Scientist: The target is D,D-heptose 1,7-bisphosphate phosphatase from Alphaproteobacteria, or possibly one domain of it: MKKNAIFIDRDGVINKLIIVNNKETSPKNFNQFSLNKNAKLAIKILKKNFLTIVITNQPDISRKLMSKDELHKMHNYILKKLLVDDIFACLHDDNDNCNCRKPLPGMILKAEEKWNLNLKKSITVGDSWRDINAGKSAGTKTCYINKKNERRQEINFDFEAPDILSAAKIIDKNYIES

The starting design is a 78-residue minibinder: MSEEERRQLATHIQTVVGAYREGSSLESIKRHLEYVFEKYRDNPEFIEALIEFFRRAGEEFADVYRVLLEERRRRRRQ

Where does it sit?

Colleague: Its first two helices and their connecting loop cover target loop residues from D94 to L104, along with helical residues including P105, L109, W129, R130, K136 and S137. All structures and outcomes here are computed rather than measured. Residues numbered 94 and above are the target's, and lower numbers are the binder's. Each trial mutates the template, meaning the best design so far.

Scientist: The first trial is T to H at position 15, in helix 1. T15 rests against target P103 and hydrogen-bonds to S137. Is the predicted binder better or worse?

Colleague: Far worse. The model cannot place it reliably on the target. The imidazole ring is probably too large for a spot that suits threonine's compact shape.

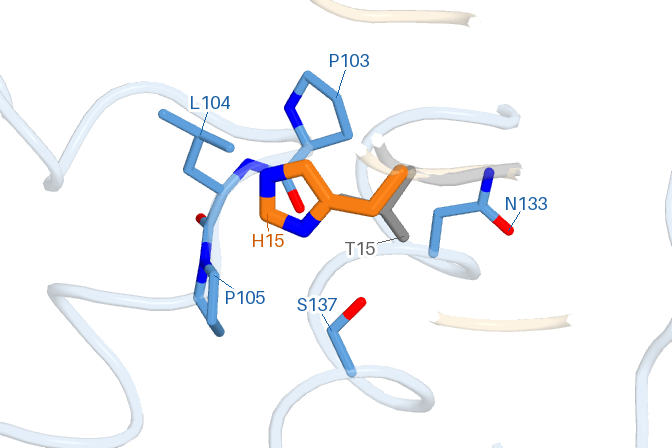
T to H at position 15, overlaid on the earlier pose near P103 and S137, with the old side chain gray, the new one orange and target residues blue. In every panel, a dashed line is a polar contact in that particular model; only those that persist from model to model count as bonds in the text.

Scientist: Take E to R at position 22, in helix 1. E22 lies against target W129, hydrogen-bonds to it and forms a salt bridge with R130. Is predicted binding diminished?

Colleague: Yes, greatly, and no dependable pose emerges. The reversal would put a positive charge beside R130, so repulsion is a likely cause.

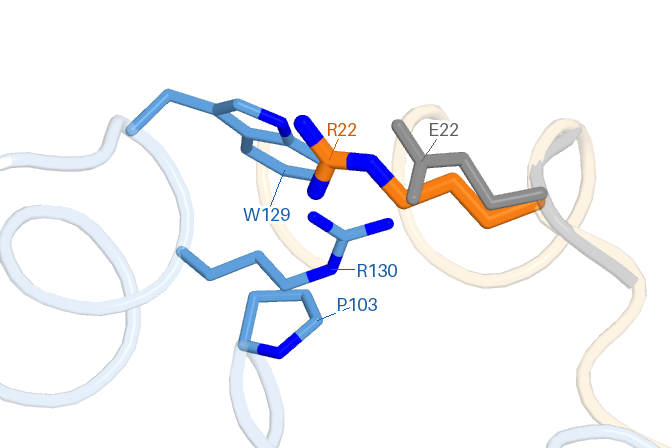
E to R at position 22, overlaid on the earlier pose near W129 and R130.

Scientist: Is T to Y at position 11 expected to be beneficial? In helix 1, T11 leans on target K136.

Colleague: No, it is predicted to be detrimental, and the binder's placement becomes uncertain. A large aromatic ring may not fit where the small threonine sits.

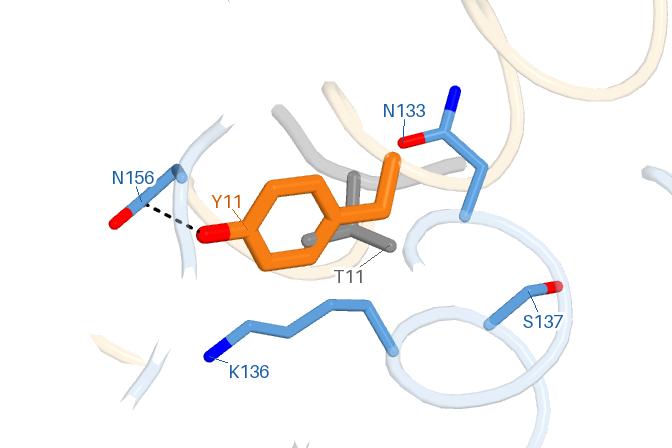
T to Y at position 11, near K136 and S137.

Scientist: Q14, also in helix 1, only grazes target N133. Does Q to E at position 14 compromise predicted recognition?

Colleague: No, recognition improves in the model. E14 forms a salt bridge with target K136. Glutamate has much the same reach as glutamine, so the added charge probably explains the gain. E14 joins the template.

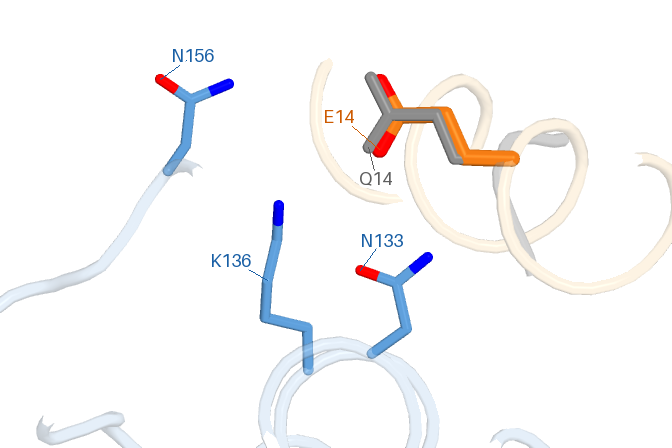
Q to E at position 14, near N133 and K136.

Scientist: In the binder's loop, G23 brushes target D94 and N95. Does G to N at position 23 give a better or worse prediction?

Colleague: A worse one. Asparagine makes the same faint contacts, while binder A19 loses its packing with P103 and S25 loses its backbone hydrogen bond with D94. The loop may need a backbone shape that glycine adopts most easily.

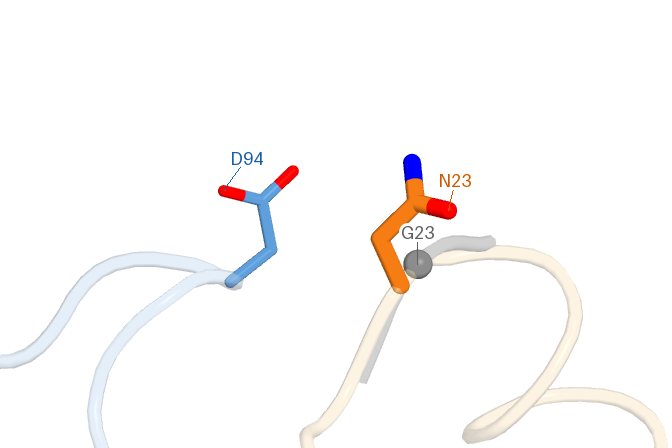
G to N at position 23, near D94.

Scientist: With E to S at position 14, replacing the salt-bridge partner of target K136, is modelled binding diminished?

Colleague: Yes, diminished. Serine hydrogen-bonds to N133 instead, but a short neutral side chain apparently cannot make up for the charge pair. The template keeps E14.

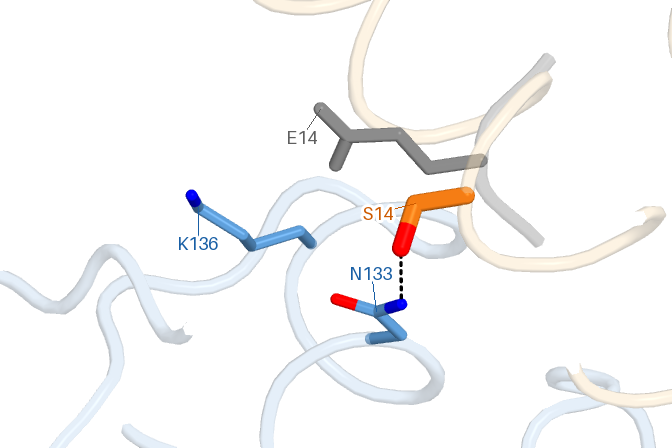
E to S at position 14, near N133 and K136.

Scientist: In this template, T11 sits against both K136 and S137 of the target. Can Q, in a T to Q mutation at position 11, be regarded as beneficial?

Colleague: No, it is predicted to be strongly detrimental, with no trustworthy pose. Glutamine and tyrosine both extend further than threonine, which suggests that a compact side chain matters here.

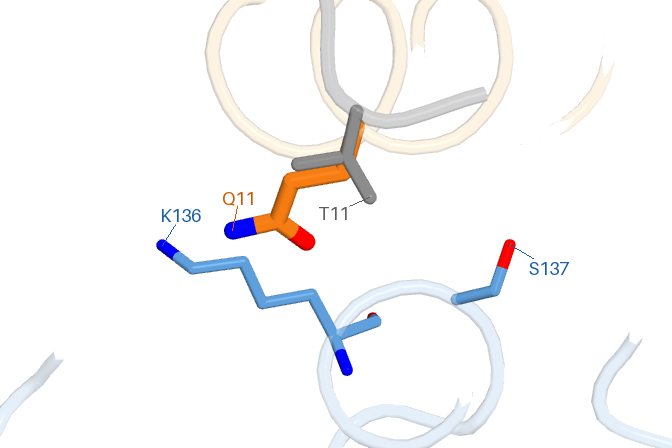
T to Q at position 11, near K136 and S137.

Scientist: Does G to E at position 23 compromise recognition? The glycine again has only glancing contact with target D94 and N95.

Colleague: Yes, severely in the prediction, and the model finds no convincing placement. As with asparagine, losing glycine may strain the loop. A negative charge near D94 could add to the cost.

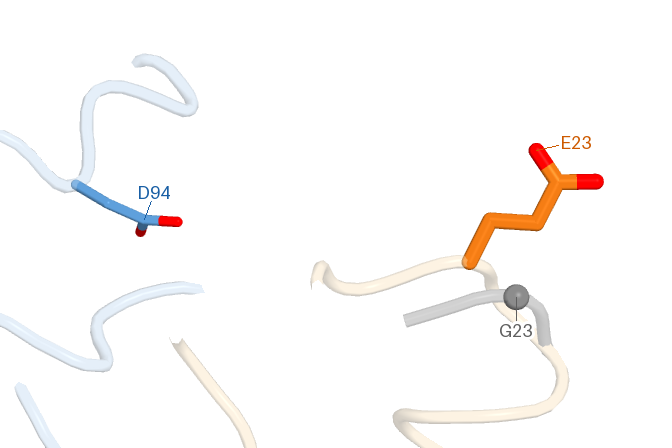
G to E at position 23, near D94.

Scientist: Consider T to L at position 15, where threonine touches target P103 and hydrogen-bonds to S137. Better or worse in the model?

Colleague: Far worse, without a reliable pose. Leucine is hydrophobic enough to suit a proline, but like histidine it is larger than threonine and lacks its hydroxyl. Size, the lost hydrogen bond or both could be responsible.

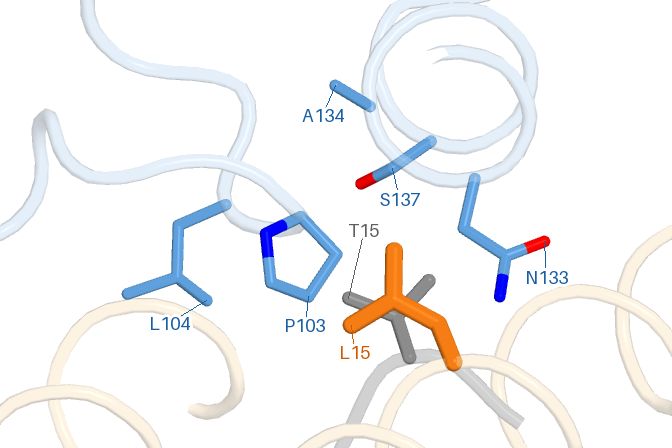
T to L at position 15, near P103, L104 and S137.

Scientist: In helix 2, R31 lies along target N97 and hydrogen-bonds to its backbone. Is predicted binding diminished by R to K at position 31?

Colleague: No, it is enhanced. Yet lysine only skims N97, C98 and N99, so the contacts do not explain the gain. It does keep the positive charge on a slimmer side chain. K31 goes into the template alongside E14.

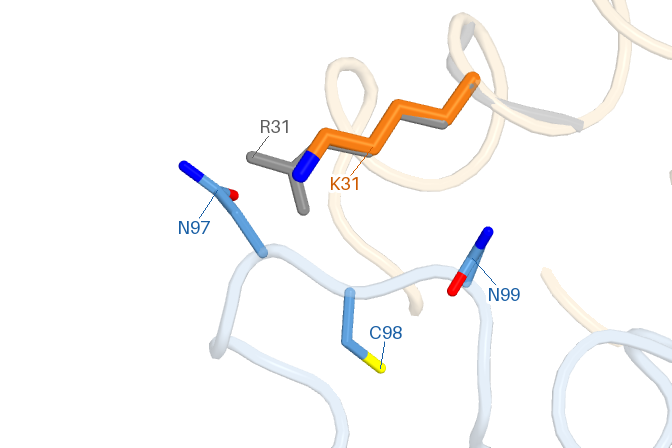
R to K at position 31, near N97, C98 and N99.

Scientist: Is E to L at position 22 expected to be beneficial? The glutamate has its hydrogen bond and packing with target W129 and its salt bridge with R130.

Colleague: No, it is inconsequential: the prediction is about the same. Leucine nestles against W129 and R130, while binder T15 gains a hydrogen bond to N133 and T11 loses touch with S137. Nonpolar contact seems able to replace the polar bonds, so arginine's problem was probably more than the missing salt bridge. E22 stays.

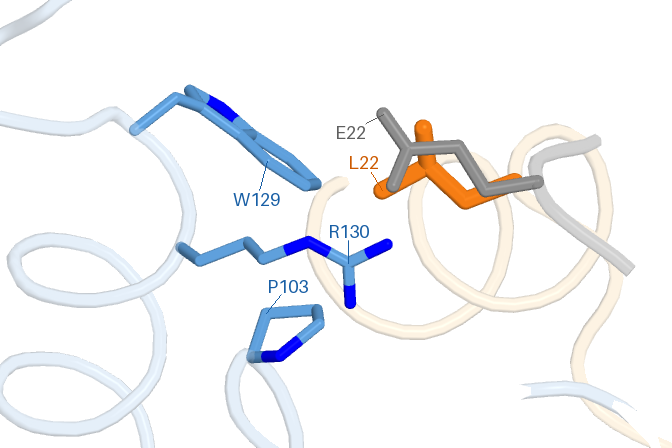
E to L at position 22, near W129 and R130.

Scientist: Y35, in helix 2, rests on target L109 and hydrogen-bonds to the backbone of S137. Does Y to N at position 35 compromise modelled recognition?

Colleague: Yes, heavily. Asparagine scarcely reaches N99 and L109, and the hydrogen bond is gone. Binder A19 picks up L104, while T11 loses S137. Asparagine is probably too short and polar to do either of tyrosine's jobs.

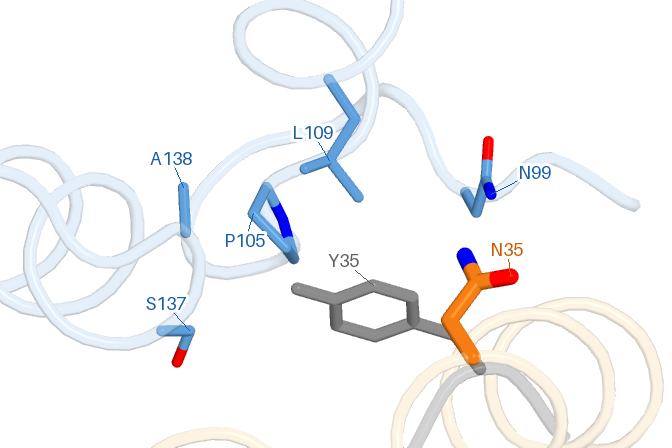
Y to N at position 35, near N99, L109 and S137.

Scientist: And Y to M at position 35, replacing the same tyrosine between target L109 and S137: a better or a worse predicted binder?

Colleague: A far worse one. Methionine keeps the contact with L109 but makes no bond to the S137 backbone. Hydrophobic contact alone appears insufficient, though these mutations cannot separate the value of the ring from that of its hydroxyl.

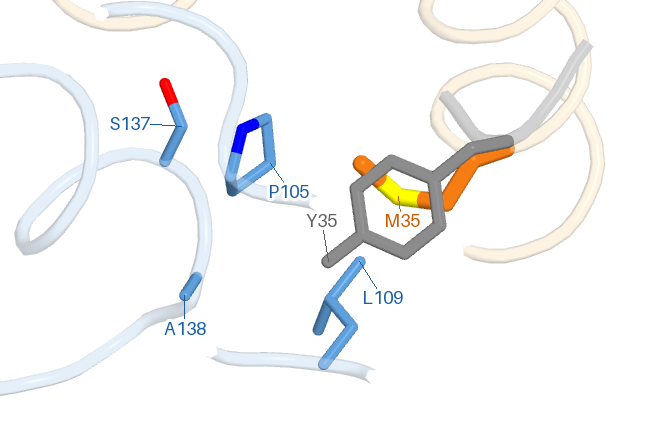
Y to M at position 35, near P105, L109 and S137.

Scientist: T to Y at position 11 returns, now on the template with E14 and K31, where T11 touches target K136 and S137. Is predicted binding diminished?

Colleague: Yes, greatly. This time there is a pose, with tyrosine against K136 but not S137. Binder T15 gains a hydrogen bond to the N133 backbone, A19 meets L104, and E22 comes near the like-charged D94. The bulkier residue may shift helix 1 out of its preferred position.

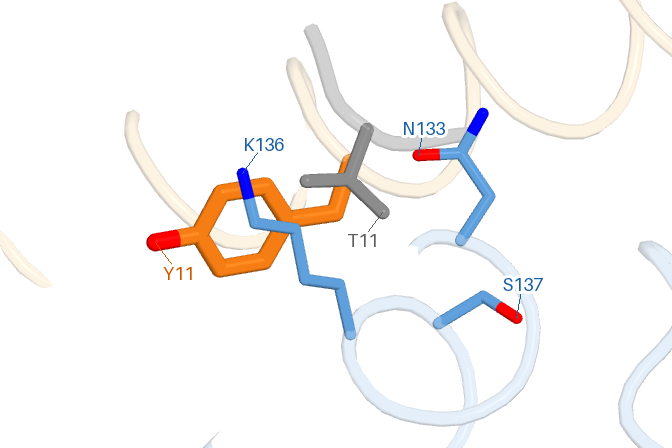
T to Y at position 11, near N133, K136 and S137.

Scientist: H12, in helix 1, presses against target S137. Is H to A at position 12 beneficial in the model?

Colleague: No, detrimental. Alanine keeps no lasting contact with the target. Binder A19 and E22 gain packing with L104 and R130 respectively, but S25 loses its hydrogen bond to N97. The histidine ring probably provides support that a methyl group cannot.

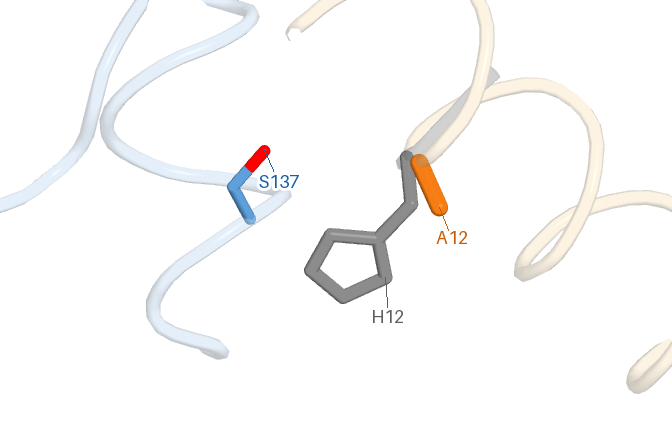
H to A at position 12, near S137.

Scientist: In the loop, S24 makes only slight contact with target D94. Does S to F at position 24 compromise predicted recognition?

Colleague: No, it improves greatly. Phenylalanine settles against D94, R101, P103 and L104. The ring probably fills space that serine leaves empty, burying the nonpolar surfaces of proline and leucine. The salt bridge from E14 to K136, absent from the preceding template's model, reappears, although A19 leaves P103 and E22 approaches D94. F24 enters the template.

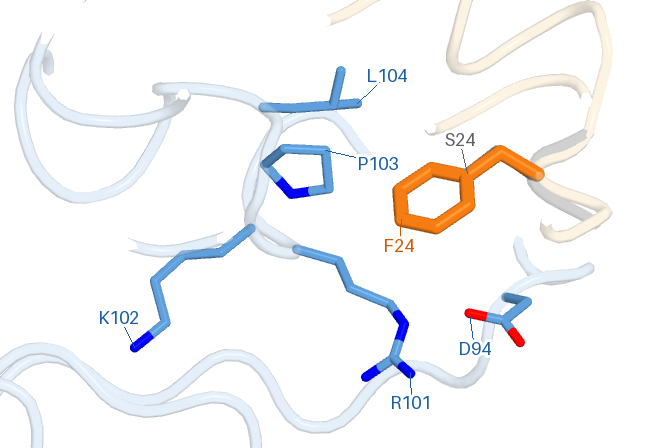
S to F at position 24, near D94, R101, P103 and L104.

Scientist: Its neighbour S25 has a backbone-to-backbone hydrogen bond with target D94, and also bonds to N97 and the D96 backbone. Does S to L at position 25 make the predicted binder better or worse?

Colleague: Far worse. Leucine keeps the D94 bond and lies against N95, D96 and N97, and binder K31 gains a hydrogen bond to N97. But serine's bonds to D96 and N97 vanish. This polar stretch seems to want a small hydrogen-bonding partner more than hydrophobic bulk.

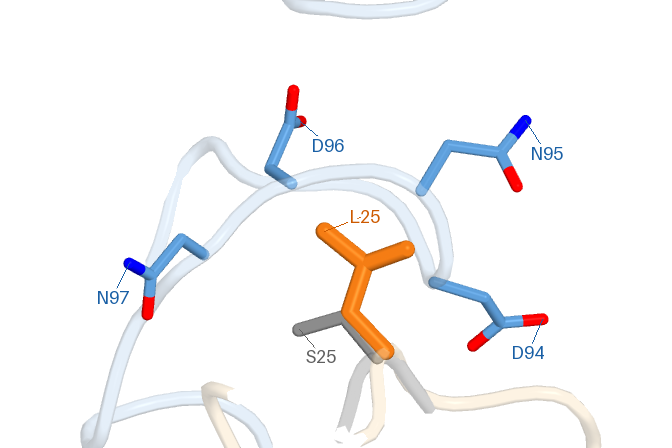
S to L at position 25, near D94, N95, D96 and N97.

Scientist: With H to E at position 12, replacing the ring that leans on target S137, is binding expected to diminish?

Colleague: Yes, it is predicted to fall. Glutamate hydrogen-bonds to S137, but binder T15 switches its bond from S137 to N133, and K31 loses contact with N99. The new bond may simply displace an existing one, and as with alanine, the ring's packing is lost. H12 stays.

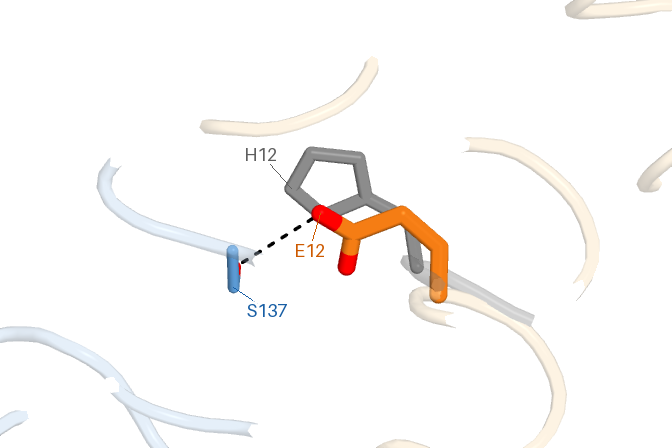
H to E at position 12, near S137.

Scientist: Which design is best overall?

Colleague: The template carrying Q to E at position 14, R to K at position 31 and S to F at position 24. It is predicted to be far better than the start, with a confidently modelled interface: MSEEERRQLATHIETVVGAYREGFSLESIKKHLEYVFEKYRDNPEFIEALIEFFRRAGEEFADVYRVLLEERRRRRRQ

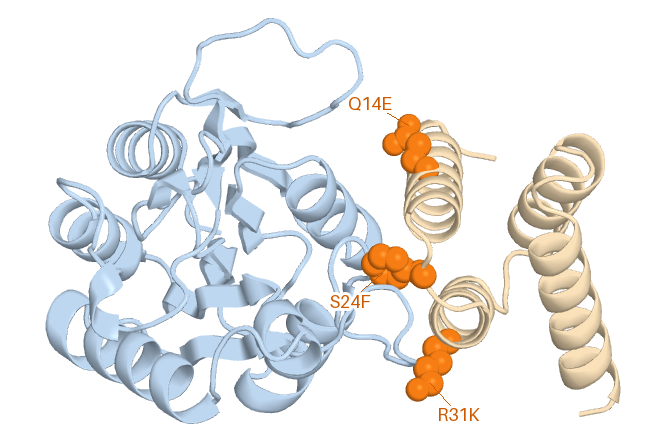
The whole final complex, with the target pale blue, the binder pale orange and side chains that differ from the start as orange spheres.

Scientist: So what does this target want from a binder?

Colleague: The predictions favor phenylalanine at binder position 24 against target R101, P103 and L104, and tyrosine at 35 to span L109 and the S137 backbone. Around target K136 and S137, they favor compact threonines at 11 and 15, histidine at 12 and a negative charge at 14. Along the target's loop from D94 to N99, they prefer glycine at 23, serine at 25 and lysine over arginine at 31. Position 22 accepts glutamate or leucine beside W129. Binder E27, S28 and H32 also contact the target, but are untested.

The changes to avoid are larger side chains at 11 and 15, a positive charge facing R130, and replacing G23, the hydroxyl of S25 or the rings at 12 and 35. The largest predicted gain comes from filling an underused spot while leaving the neighbouring hydrogen bonds in place.